Substitutions in a minibinder against a Bacteroidota pseudouridine synthase

The target is a pseudouridine synthase from a Bacteroidota bacterium.

Target sequence: MIMEENKFIYIAYNKPAGIVCTTEKIAGNIIDAIAHKENILPVGRLDKDSEGLILLTNNGVVINRIIHPDFQHEKEYIVTLNLPLRNQFLKQMAEGVNIGEAVTKPCRIKQETGTRRVFRIVLKQGLNRQIRRMCNALDYQVIKLQRVRIMNIKLGKLKVGEWRDLTEDEVNELFLQLT

Starting binder sequence: QKSLGELDEEEREDLKEELRFYKDLLRAAKELLNRVKNSHVSSEIGKREKSENIKGLEELIKYIKEMIRELESQ

Predicted starting complex, target first:
Amino acid sequence: MIMEENKFIYIAYNKPAGIVCTTEKIAGNIIDAIAHKENILPVGRLDKDSEGLILLTNNGVVINRIIHPDFQHEKEYIVTLNLPLRNQFLKQMAEGVNIGEAVTKPCRIKQETGTRRVFRIVLKQGLNRQIRRMCNALDYQVIKLQRVRIMNIKLGKLKVGEWRDLTEDEVNELFLQLT
Amino acid sequence: QKSLGELDEEEREDLKEELRFYKDLLRAAKELLNRVKNSHVSSEIGKREKSENIKGLEELIKYIKEMIRELESQ
């Protein structure tokens, strides 16, 4: 029997807070949490205390093109704050915030419907702990940080701690955006 | 008011975590590269995909090594 040649795997995982984005065999590692039979690698990372969408694959072209900063792909987050946001907060975040070593680039941001404590933000840059540092600079603390989209891939109805294969349409669109 | 001072201890812990991530990813990427290099493919489409994956993994490994070098210099 002739086996299929290359077996490319593309996974969307809804990472719970507390899982570490490492292949190292330590408690709470992402590879054991998913327990996939194929040898897959995380595409980038989320902080241990963050949750939401992370991609995994065995395709080196995809990993390299997504994690390399030169390609500036969109990542979207839902952020919960410790205090109701003030009138100027959204404008200050969108225009750029001085976080010490840099002033962040302009970004899209909007308050979520029905609450003054939750906003949605889209970034094309990924400075270390950027969203948390932006909020801290404006005197807010992030209570919950959830990544809900990477490029065309949305978390959707995927439950916390669950994973799924990307659909063929998602993979095709992903490759169109990577090229 | 929130402390306006720089949090060196938190920043250093963040750097240590980032370095561990890249070092572990380097090991895992090298292992995957070896598996791909040793895989058997016969079709022309399969050979092209294998060659592209190897090149992608080699570029990824090069990038990871650069990141490790930069983080260790901090």

All structures and outcomes here are computed predictions, not laboratory measurements.

The first variant combines Asp24Asn and Gly56Ile in the binder. Asp24, in helix 1, hydrogen-bonds to target Thr22, Thr23 and the Glu24 backbone, while Gly56, in helix 2, grazes target Gly60, Val61 and Asn64. Predicted binding is far weaker, and the starting design remains the running best. The complex cannot be placed reliably. Altered hydrogen bonding or crowding at position 56 could be responsible.

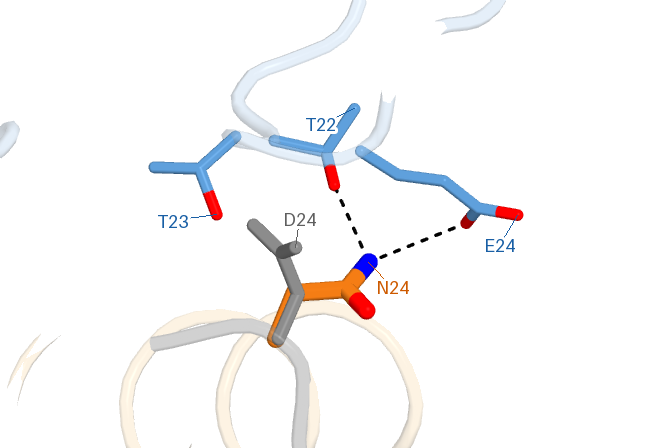
Asp24Asn beside target Thr22, Thr23 and Glu24, with the old side chain gray, the new one orange and target residues blue. These views use one predicted model apiece and draw its polar contacts as dashes; the text goes by what most predictions agree on, which may be fewer bonds.

Lys2Phe changes a loop residue with no lasting target contact, and Glu18Asp shortens a helix 1 residue that brushes target Asn128. Predicted affinity is about the same. Phe2 stays unengaged and Asp18 forms a salt bridge with target Arg45, but binder Asp24 loses some hydrogen bonds, perhaps offsetting it.

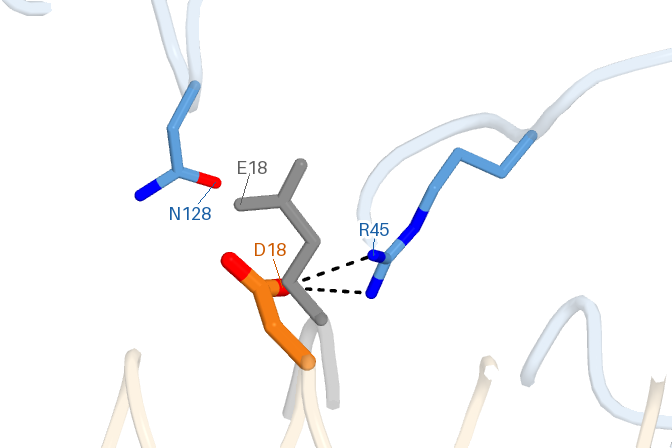
Glu18Asp with target Arg45 and Asn128.

Tyr63Trp enlarges a helix 2 residue that rests on target Ile67, His68 and Pro69. The modelled interaction is essentially unchanged. Tryptophan covers the same residues, so the larger ring seems to find nothing more to grip.

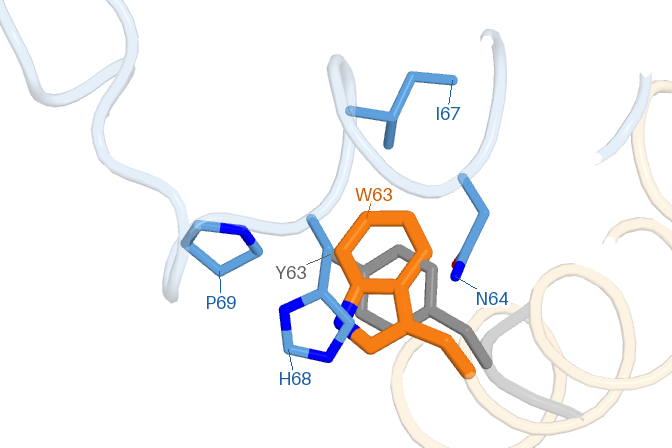
Tyr63Trp with target Ile67, His68 and Pro69.

Phe21Leu and Tyr63Val remove two aromatic rings, the first lying against target Gly44 and Arg45, the second against the Ile67 to Pro69 patch. Predicted binding holds level. Leu21 only skims the target and Val63 keeps just His68, while binder Met67 reaches target Pro69. Neither ring appears essential.

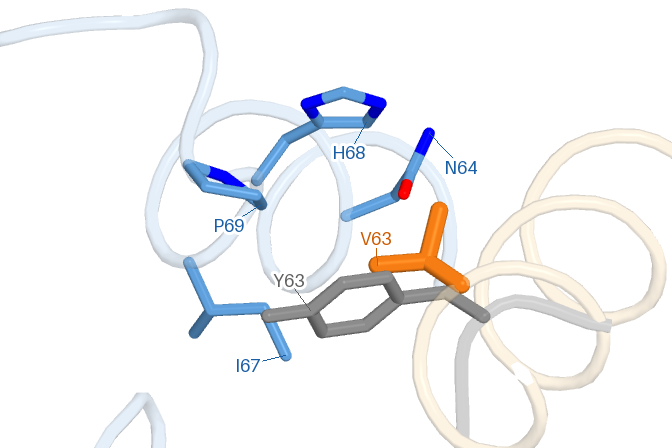
Tyr63Val with target Ile67, His68 and Pro69.

Asp24Gln alters the hydrogen-bonding aspartate, and Asn53Gln lengthens a helix 2 residue that touches target Phe8 and bonds to the Gly60 backbone. The calculation shows no clear preference. Gln24 merely leans on target Thr22, while Gln53 adds a hydrogen bond to target Asn59. The Asp24 network is thus dispensable in this pairing, which casts suspicion on Gly56Ile in the first variant.

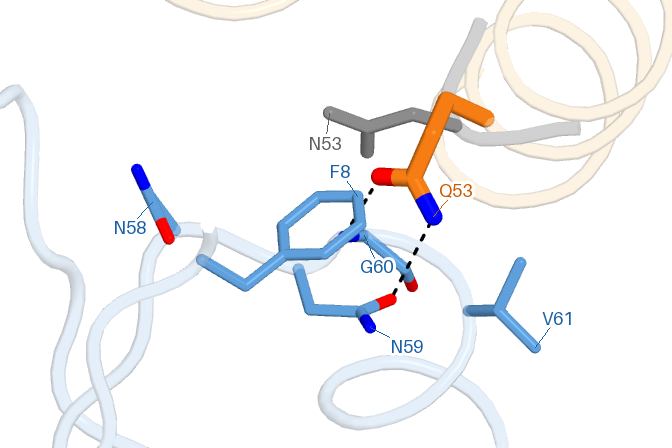
Asn53Gln with target Phe8, Asn59 and Gly60.

Arg35Tyr replaces a helix 1 residue lying against target Asn39. Predicted affinity barely moves. Tyrosine makes no persistent contact, suggesting that the arginine contributes little.

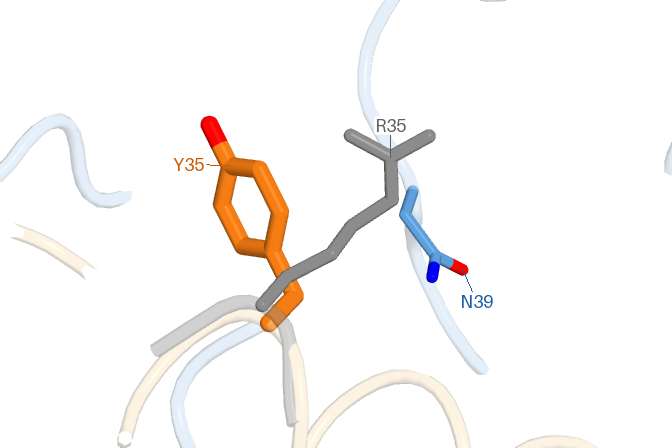
Arg35Tyr near target Asn39.

The next variant pairs Leu32Gln, where the helix 1 leucine meets target Leu41 and Asn58, with Glu66Arg, at a helix 2 position without a regular partner. Predicted binding is stronger, and both substitutions enter the running best. Gln32 only grazes target Asn39, Leu41 and Asn58, Arg66 just reaches target His68, and binder Glu59 gains a hydrogen bond to target Asn64. These light contacts do not explain the gain, and neither substitution can be credited alone.

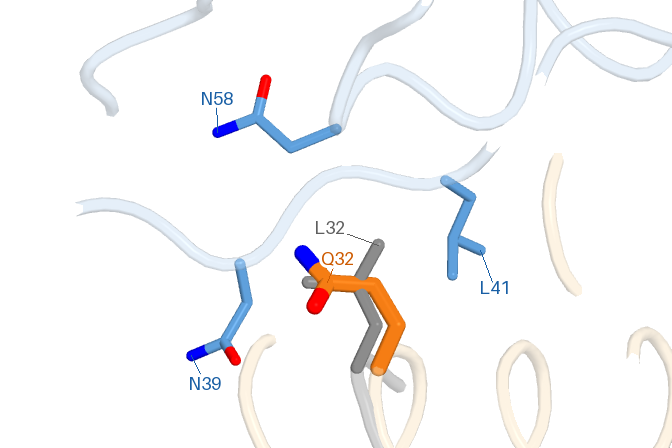
Leu32Gln with target Asn39, Leu41 and Asn58.

Phe21Trp and Arg35His change the residues facing target Gly44 and Arg45, and target Asn39, respectively. The modelled interaction stays comparable to that of the running best. Trp21 keeps the packing and donates a hydrogen bond to the target Cys21 backbone, while His35 disengages and the bond from binder Glu59 disappears. Gains and losses may cancel.

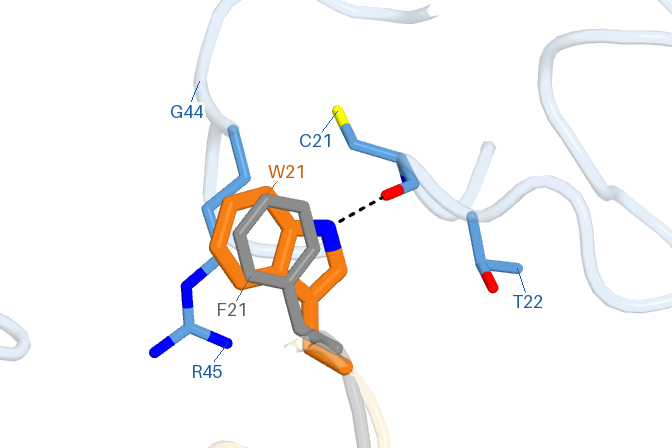
Phe21Trp with target Cys21, Gly44 and Arg45.

Leu57Ile rearranges a helix 2 side chain that sits on target Gly60. The calculation disfavors it. Isoleucine hardly reaches the glycine, and binder Glu59 loses its bond to target Asn64. Branching nearer the backbone probably leaves this surface less well covered.

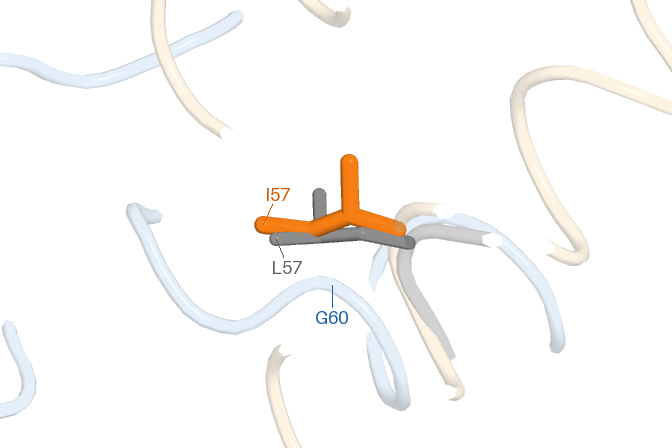
Leu57Ile beside target Gly60.

Ser42Ala changes a loop residue that hydrogen-bonds to target Glu5 through both side chain and backbone, and Gly56Glu adds a side chain next to target Gly60, Val61 and Asn64. Predicted affinity is much lower. Glu56 packs against target Val61, bonds to Asn64 and forms a salt bridge with Arg65, but Ala42 lets go of the target, and binder Gly46 loses its bond to target Asn6. The loop may be an important anchor, or bulk at 56 may displace the helix. Both variants that replace Gly56 fare very poorly, though neither isolates it.

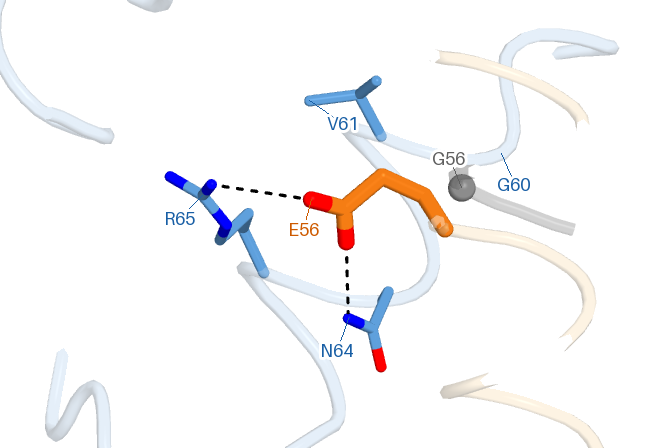
Gly56Glu with target Val61, Asn64 and Arg65.

Leu57Phe puts an aromatic ring in place of the leucine on target Gly60. The modelled interaction gets stronger, and this variant becomes the running best. Phe57 spreads across target Leu41, Asn58, Asn59, Gly60 and Ile63, and binder Ala28 now touches Leu41 too. Glycine leaves room at the surface, and a broad ring probably fills it better than leucine or isoleucine. The bond from binder Glu59 is lost here as well, so it seems unnecessary.

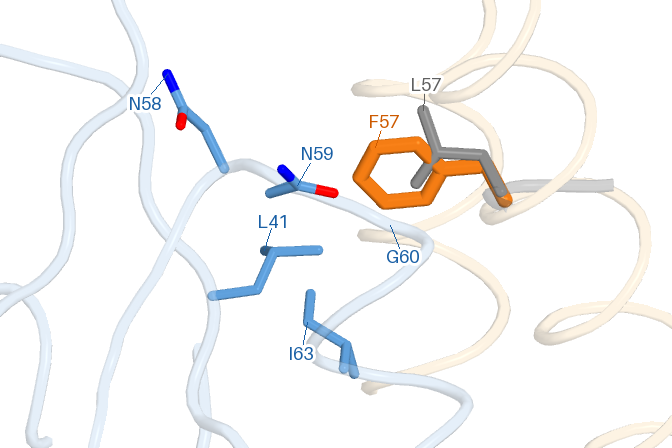
Leu57Phe with target Leu41, Asn58, Asn59, Gly60 and Ile63.

Asn53Gln now comes alone, at the position contacting target Phe8 and the Gly60 backbone. Predicted binding is weaker. Glutamine again adds a bond to target Asn59, but binder Val41 and Ser42 lose contacts with target Glu5, and Arg35 leaves Asn39. The longer side chain may shift the binder, at a cost that was masked or absent in its earlier pairing.

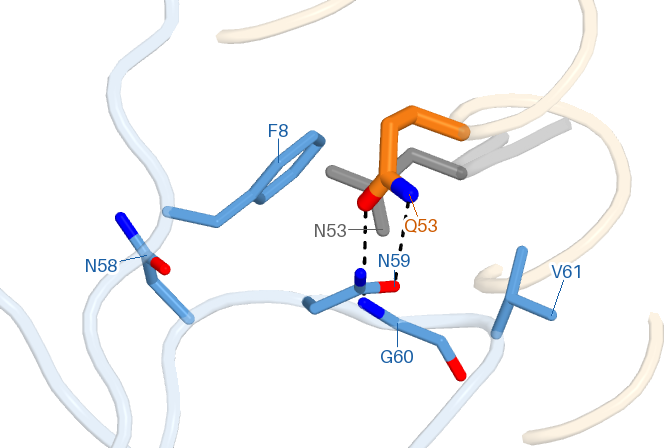
Asn53Gln with target Phe8, Asn59 and Gly60.

Phe21Leu and Tyr63Leu exchange the rings over target Gly44 and Arg45 and over Ile67 to Pro69 for leucines. Predicted affinity remains similar. Leu21 retains target Arg45, and Leu63 retains Ile67 and His68. Modest hydrophobic cover appears sufficient at both sites.

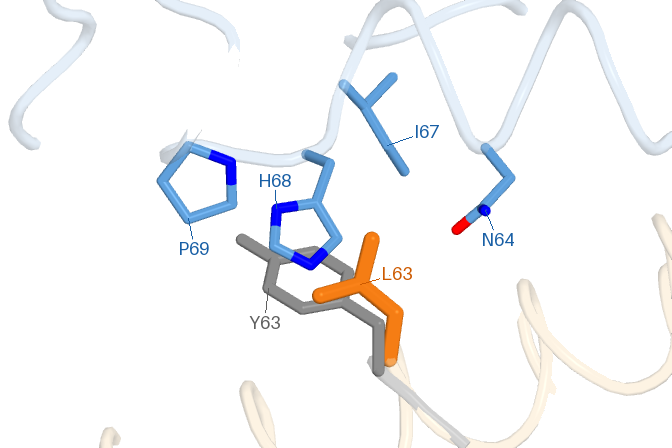
Tyr63Leu with target Ile67, His68 and Pro69.

Arg35Lys keeps the positive charge on the residue touching target Asn39. The calculation is indifferent. Lysine makes only glancing contact, consistent with a peripheral position.

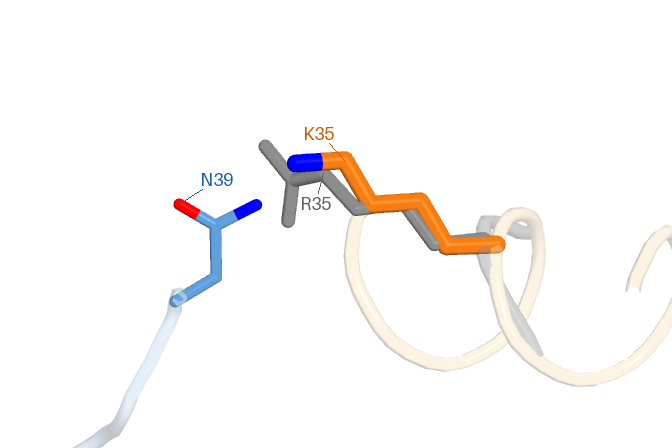
Arg35Lys near target Asn39.

Asp14Phe and Arg66His replace two charged residues. In the running best, Asp14 of helix 1 forms a salt bridge with target Arg129, and Arg66 hydrogen-bonds to target His68. Predicted binding is roughly unchanged. Phe14 still lies against Arg129, while His66 has no stable partner. Packing may stand in for the salt bridge, and the bond to His68 looks expendable.

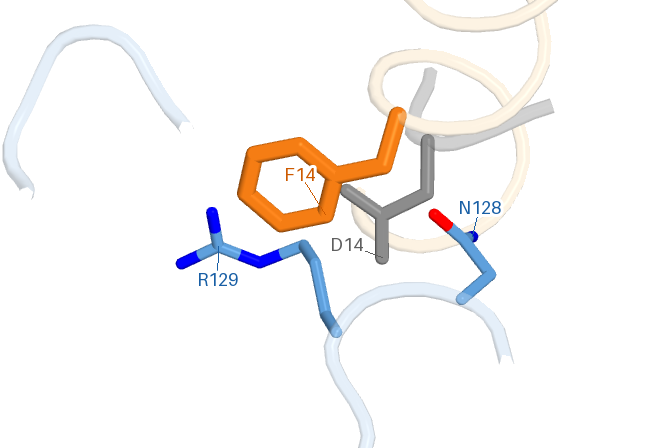
Asp14Phe with target Asn128 and Arg129.

Glu31Lys reverses the charge at a helix 1 position that does not engage the target. The modelled interaction is about as strong as before. Lysine finds no partner either, and binder Arg27 loses its hydrogen bond to target Thr23 at no apparent cost.

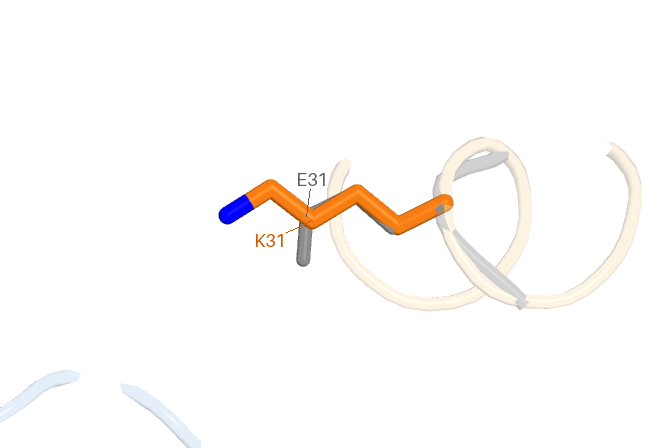
Glu31Lys, with no target residue close enough to be drawn.

Ala28Gln lengthens a small helix 1 residue that touches target Leu41. This variant is disfavored by the calculation. Gln28 keeps that contact and bonds to target Thr23, but binder Arg27 loses its own bond to Thr23, and binder Arg20 loses a salt bridge with target Glu24. The added bulk probably disturbs how helix 1 sits.

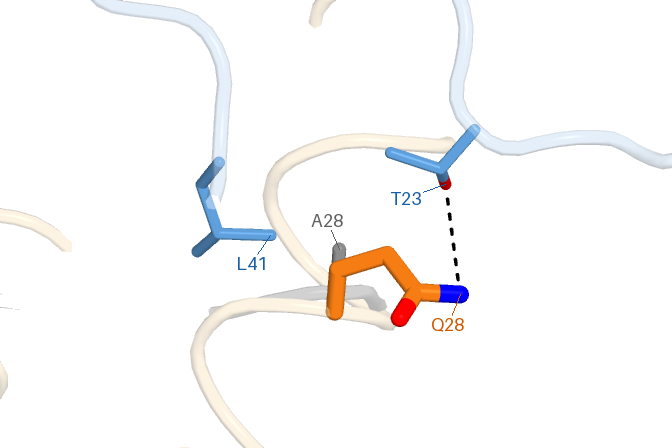
Ala28Gln with target Thr23 and Leu41.

Asp24His and Asn53Gln change the residues bonded to target Thr22 through Glu24 and to the Gly60 backbone, respectively. Predicted affinity is lower. His24 keeps only a backbone bond to target Thr23 and packing against Glu24, Gln53 again reaches target Asn59, and binder Arg27, Ala28 and Arg35 lose contacts. Since Asn53Gln alone is already disfavored on this background, the histidine's share is unclear.

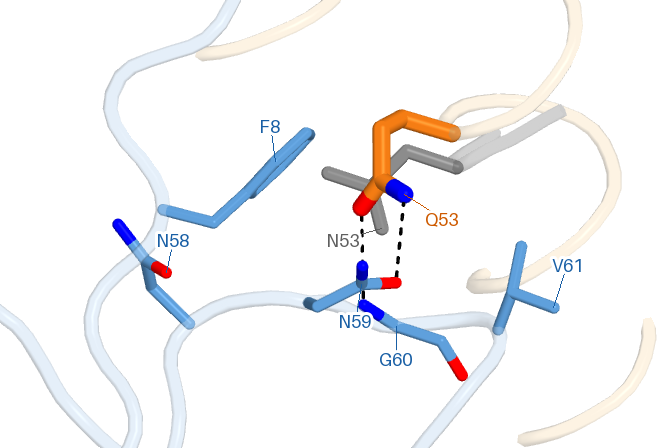
Asn53Gln, made together with Asp24His, with target Phe8, Asn59 and Gly60.

The overall best design carries Leu32Gln, Leu57Phe and Glu66Arg. Its predicted binding is stronger than that of the starting design, and its interface is modelled with confidence.

Final binder sequence: QKSLGELDEEEREDLKEELRFYKDLLRAAKEQLNRVKNSHVSSEIGKREKSENIKGFEELIKYIKRMIRELESQ

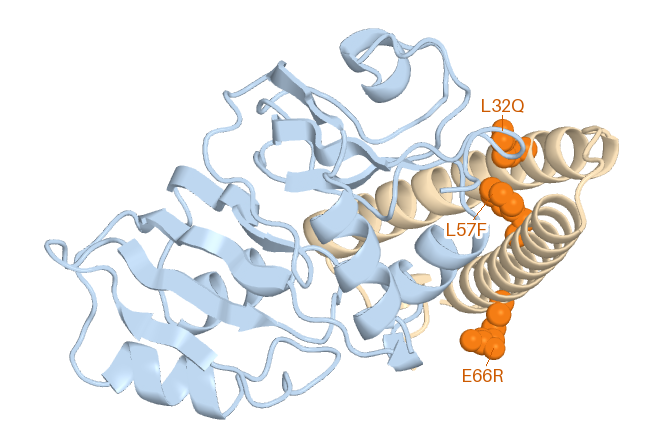
The final complex, with the target pale blue, the binder pale orange and the side chains that differ from the start as orange spheres.

Against this target, the predictions most clearly favor a broad aromatic side chain at binder position 57, covering target Gly60 and reaching Leu41 and Ile63. Around it they favor compact residues: alanine at 28, asparagine at 53 and, on less direct evidence, glycine at 56. Ser42, which holds target Glu5, is worth keeping on similarly indirect evidence, and Gln32 and Arg66 are supported only as a pair. Asp24 supplies hydrogen bonds to the target's Thr22 to Glu24 loop, though it is not shown to be essential.

Binder positions 21 and 63 accept hydrophobic side chains of several sizes, and positions 14, 31 and 35 tolerate the changes tried. The predictions argue against isoleucine at 57 and against lengthening a closely fitted side chain just to add a polar contact: Gln28, Gln53 and Glu56 each make new bonds in variants whose predicted binding is weaker.